Client: Which surface does this minibinder cover on bacterial large ribosomal subunit protein uL6?

Target: MSRIGKKPITVPGGVKVNLDPKKHRIDIEGPKGKLSYEYRPEVSVQWDESEKRIVCTIPEAQMKLGQMRAYWGTVRSRIQNMVTGVTDGYEKKLEIIGVGWNAQPQGKTLRLNIGYCHPVDLTPPPLVEFAVNGQLVTVQGPDKQAVGEFAAVIRSKRPPEPYNGKGIKYTDEIIIRKQGKVFGS

Starting binder: DEYYYYLRQAYEMKYYGYDDLYDRFMELYEKMENKDPYIFARMYWYFRVLGGDGEKAYEQFLQQYKDELSEEDRELIKEMFELMGEFYRKLQ

Consultant: Mainly the target's strands around E129, A131, N133 and Q140, plus loops around G14, P31 and K108. Binder helices 4 and 5 make most of the contacts, helped by helix 1. Every structure and change in binding here is computed, not measured.

Client: Each step makes swaps in the parent, the best binder so far. What about A41L, where alanine rests against target P31?

Consultant: It ranks worse. Leucine still meets P31, but binder Y6 and Q63 lose hydrogen bonds to the target backbone. The extra bulk probably nudges the binder out of position.

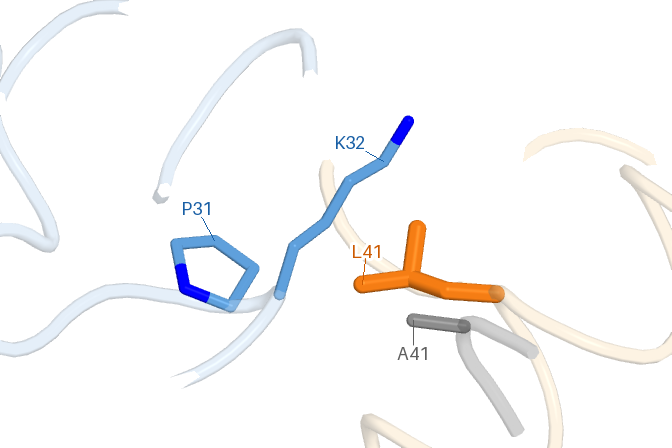
A41L beside target P31 and K32, with the old side chain gray, the new one orange and target residues blue. These views use one predicted model apiece and draw its polar contacts as dashes; the text follows the consensus of the predictions, so the two can differ.

Client: And Q64K, on helix 5? The glutamine lies against target K108.

Consultant: This ranks worse too. The lysine contacts target E129 instead, perhaps pushed away by the like charge of K108.

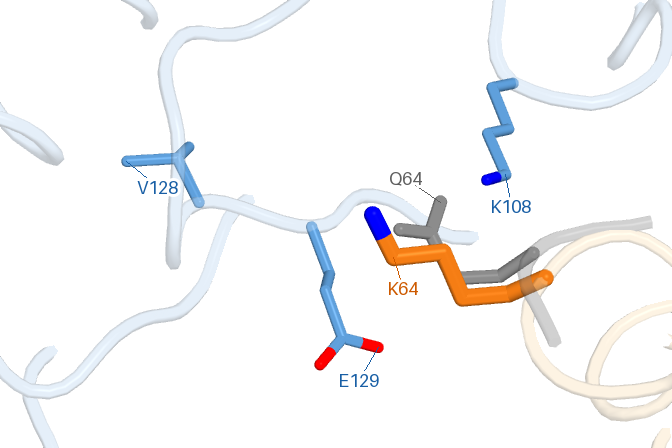
Q64K with target K108, V128 and E129.

Client: Binder L50, on helix 4, covers target A131 and N133. What does L50T do?

Consultant: The design ranks far worse, with no reliable bound arrangement. Threonine is shorter and more polar, and likely cannot cover that patch of strand.

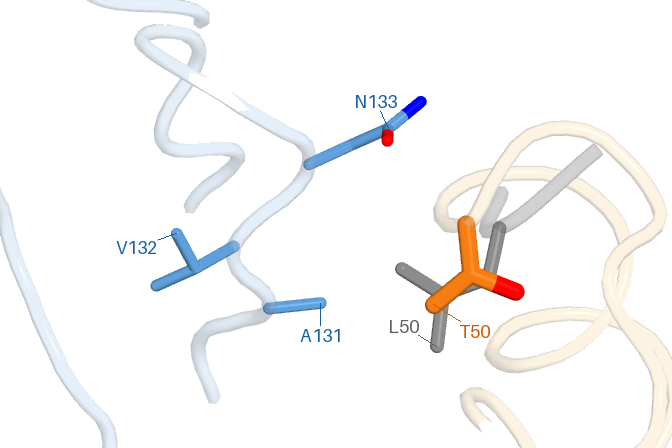
L50T with target A131, V132 and N133.

Client: What about Q64F, replacing the glutamine beside target K108?

Consultant: It ranks better and becomes the parent. Phenylalanine keeps K108 and also reaches target P124, E129 and F130. Its flat ring seems to fill a partly hydrophobic site that neither glutamine nor lysine spans.

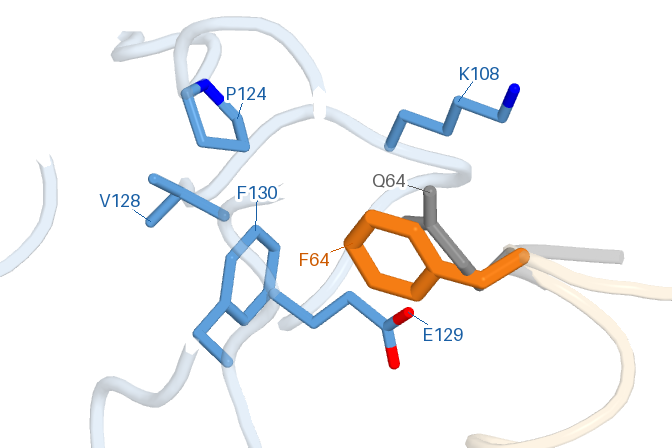
Q64F among target K108, P124, E129 and F130.

Client: Take E2L, Y38H and F64E together. Binder E2 grazes target G14, Y38 lies on target K32 and G33, and F64 fills that site.

Consultant: Together they rank far worse, and the binder's placement is uncertain. Replacing the ring with a negative charge near target E129 is a plausible cause, though the swaps aren't separated.

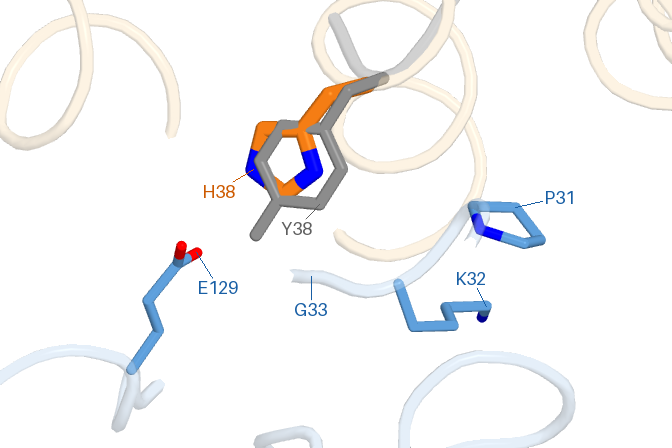
Y38H laid onto the parent's pose, near target K32 and G33.

Client: How about E2N, R48E and F64L? E2 and F64 start as before, and binder R48 has no steady target partner.

Consultant: That set ranks far worse. Binder N2 meets target G13, while L64 keeps target K108 and E129 but loses P124 and F130. The reduced packing may matter, as may the charge reversal at 48.

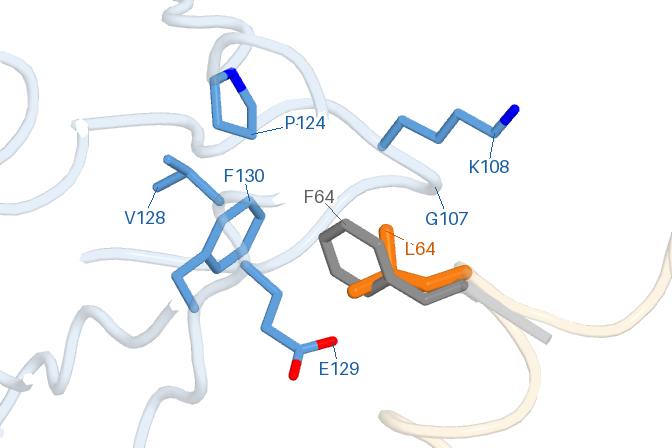
F64L with target K108, P124, E129 and F130.

Client: Next are Y38P, R42T and Q60R. Y38 touches target K32 and G33. R42 makes a salt bridge to target E129 and a hydrogen bond to Q140. Q60 touches target P105 and hydrogen-bonds to the V132 backbone.

Consultant: The result ranks far worse, with no dependable pose. Proline could distort helix 4, threonine cannot form the salt bridge, and arginine may fit poorly at 60. Any could be responsible.

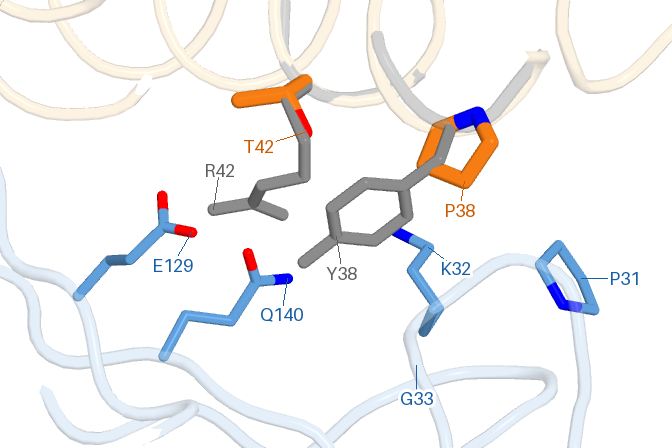
Y38P and R42T laid onto the parent's pose, near target K32, E129 and Q140.

Client: And R48K, L50Y and K56N? R48 lacks a steady contact, L50 covers target A131 and N133, and K56 hydrogen-bonds to that same N133.

Consultant: This step ranks far worse, leaving no trustworthy contacts to read. Tyrosine might crowd the strand, and the shorter asparagine might not reach N133.

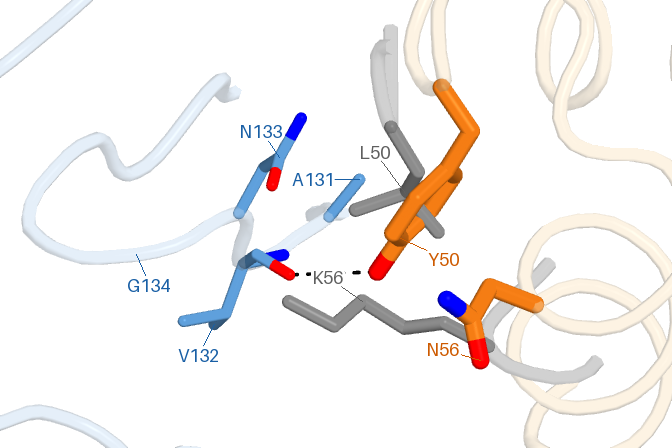
L50Y and K56N with target A131 through G134.

Client: What of Y38F alone, at the tyrosine lying on target K32 and G33?

Consultant: It ranks about the same, so the parent stays. The ring keeps K32 but loses G33, suggesting that the hydroxyl contributes little.

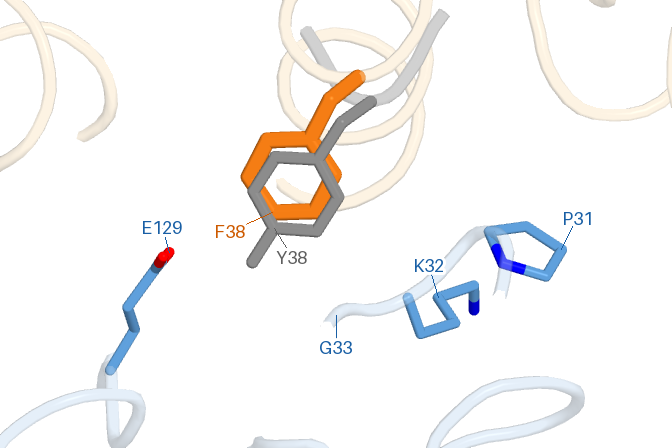
Y38F beside target P31, K32 and G33.

Client: Consider R42I with L50V. R42 bonds to target E129 and Q140, and L50 sits over target A131 and N133.

Consultant: The pair ranks far worse and cannot be placed with confidence. Isoleucine can make neither polar bond, and valine has less reach than leucine, so both may cost something.

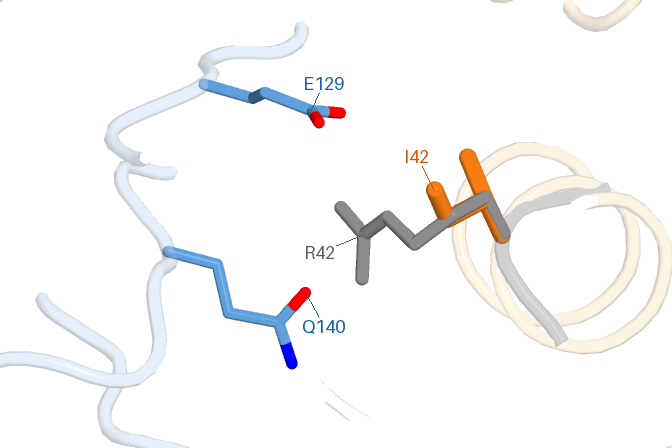
R42I laid onto the parent's pose, with target E129 and Q140.

Client: What about W45Y and Q60W? W45 hydrogen-bonds to target E91 and lies across A131, T138 and Q140. Q60 holds target P105 and the V132 backbone.

Consultant: They rank far worse, without a convincing pose. Tyrosine may not reproduce the indole's breadth and bonding geometry, or tryptophan may be too bulky at 60.

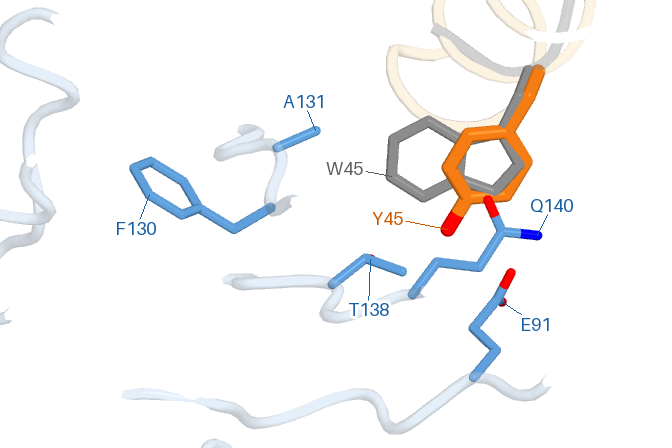
W45Y laid onto the parent's pose, with target E91, A131, T138 and Q140.

Client: And Q60I with F64W? Q60 has those same partners, and F64 touches target K108, P124, E129 and F130.

Consultant: Again the design ranks far worse, and its position is unresolved. Isoleucine's side chain cannot hydrogen-bond, and tryptophan may overfill the phenylalanine site.

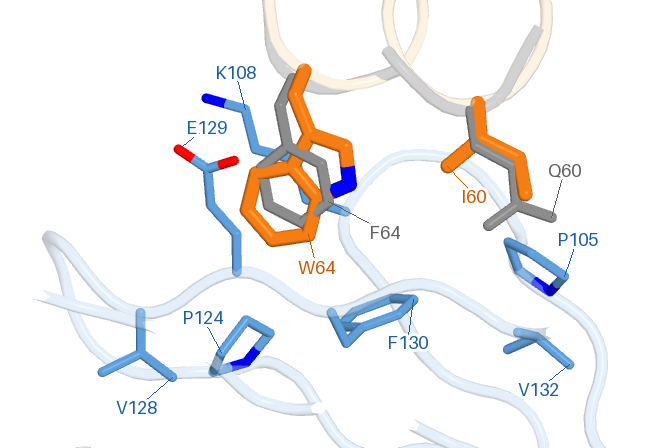
F64W and Q60I laid onto the parent's pose, near target P105, P124, F130 and V132.

Client: Now Y5R, Y38R and R42K. In this parent Y5 has no steady contact, Y38 meets target K32 and G33, and R42 bonds to target E129 and Q140.

Consultant: This ranks better, and all three swaps carry forward. Binder R5 hydrogen-bonds to the target's G13 backbone, while R38 only brushes target P31 and G33. K42 keeps both of arginine's polar bonds and adds packing against target K32 and E129. Retaining the charge probably preserves that anchor, but no single swap can claim the gain.

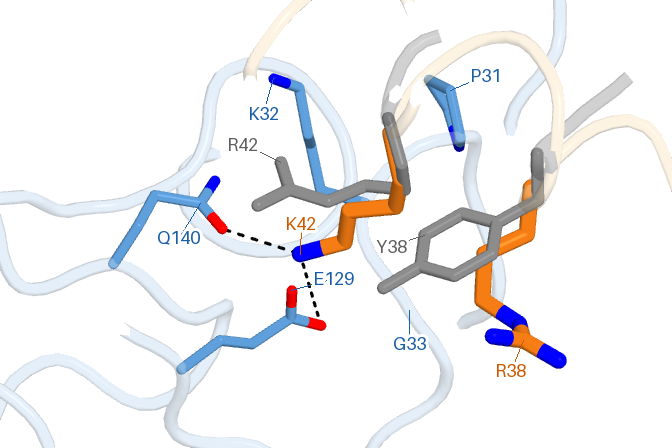
R42K and Y38R with target P31, K32, E129 and Q140.

Client: What about Q63N and F87L? Q63 rests on target G107, and F87, on helix 6, has no steady target contact.

Consultant: The pair ranks better, giving a new parent. N63 still meets G107, L87 remains without a steady partner, and binder Y6 gains packing against target G14. A subtle repositioning is possible, but the contacts don't clearly explain the gain.

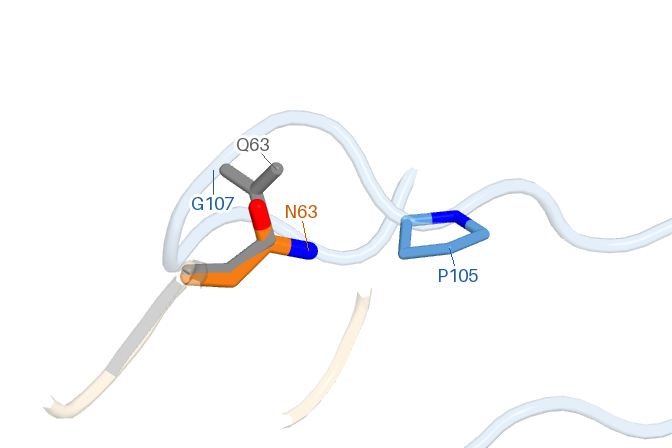
Q63N with target P105 and G107.

Client: How do R38L and K42W fare? R38 brushes target P31 and G33, while K42 touches target K32 and bonds to E129 and Q140.

Consultant: They rank worse. Leucine only skims the loop. Tryptophan lies against target K32, E129, Q140 and G141, but both polar bonds vanish, and binder Y46 loses its packing on E129. Bulk seems a poor substitute for the charge pair.

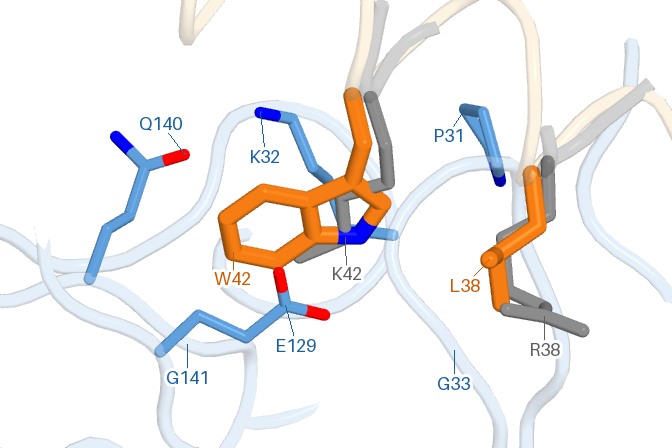
K42W and R38L with target K32, E129, Q140 and G141.

Client: And R38A alone, at that light contact with target P31 and G33?

Consultant: Its rank is essentially unchanged, and the parent keeps arginine. Alanine settles against P31, while binder Y6 loses target G30. A long side chain appears unnecessary here.

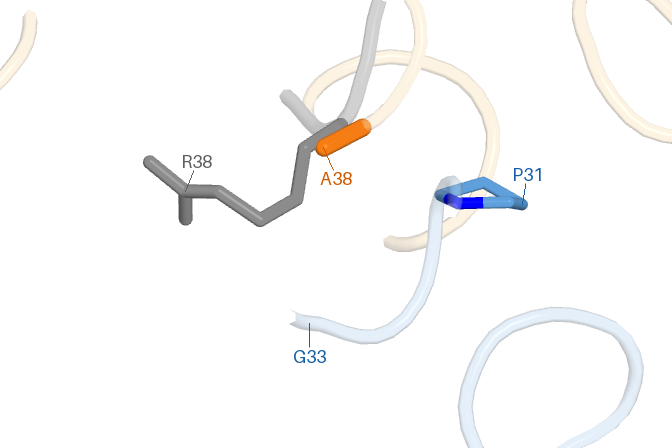
R38A beside target P31 and G33.

Client: What about R5H with Y65N? R5 now just grazes target P12, G13, P31, T87 and D88. Y65 both leans on and hydrogen-bonds to target E129.

Consultant: This ranks worse. H5 has no steady contact, and N65 keeps the hydrogen bond without the packing. Binder Y6, A41 and K42 lose contacts along target G30 to K32. Binder R48 gains a salt bridge to target E91 but sits near the positive K93. Lost packing may outweigh that bridge, though either swap could be the cause.

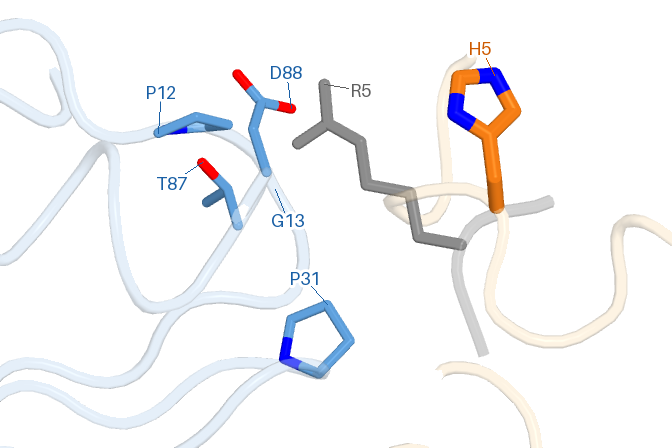
R5H with target P12, G13, P31, T87 and D88.

Client: Which design is best overall?

Consultant: The one carrying Y5R, Y38R, R42K, Q63N, Q64F and F87L. It ranks far better than the start, and its predicted interface is confident.

Final binder: DEYYRYLRQAYEMKYYGYDDLYDRFMELYEKMENKDPRIFAKMYWYFRVLGGDGEKAYEQFLNFYKDELSEEDRELIKEMFELMGELYRKLQ

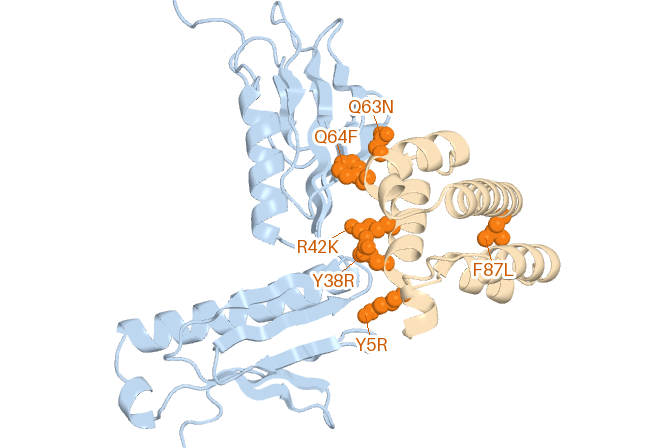
The final complex, with the target pale blue, the binder pale orange and side chains that differ from the start as orange spheres.

Client: So what does this target want from a binder?

Consultant: The predictions favor phenylalanine at binder position 64, reaching target P124 and F130, and leucine at 50, over target A131 and N133. They also prefer small alanine to leucine at 41. Single swaps support those choices.

Combined swaps suggest surrounding target E129 with a positive side chain at 42 and tyrosine at 65, and keeping binder W45, K56 and Q60 for their hydrogen bonds to the target's strands. Binder Y6, Y46 and V49 also line the interface, though no swap tests them. Position 38 tolerates varied side chains.

The predictions argue against shrinking 50, crowding 41, removing the charge at 42, or replacing the ring at 64 with a charged side chain.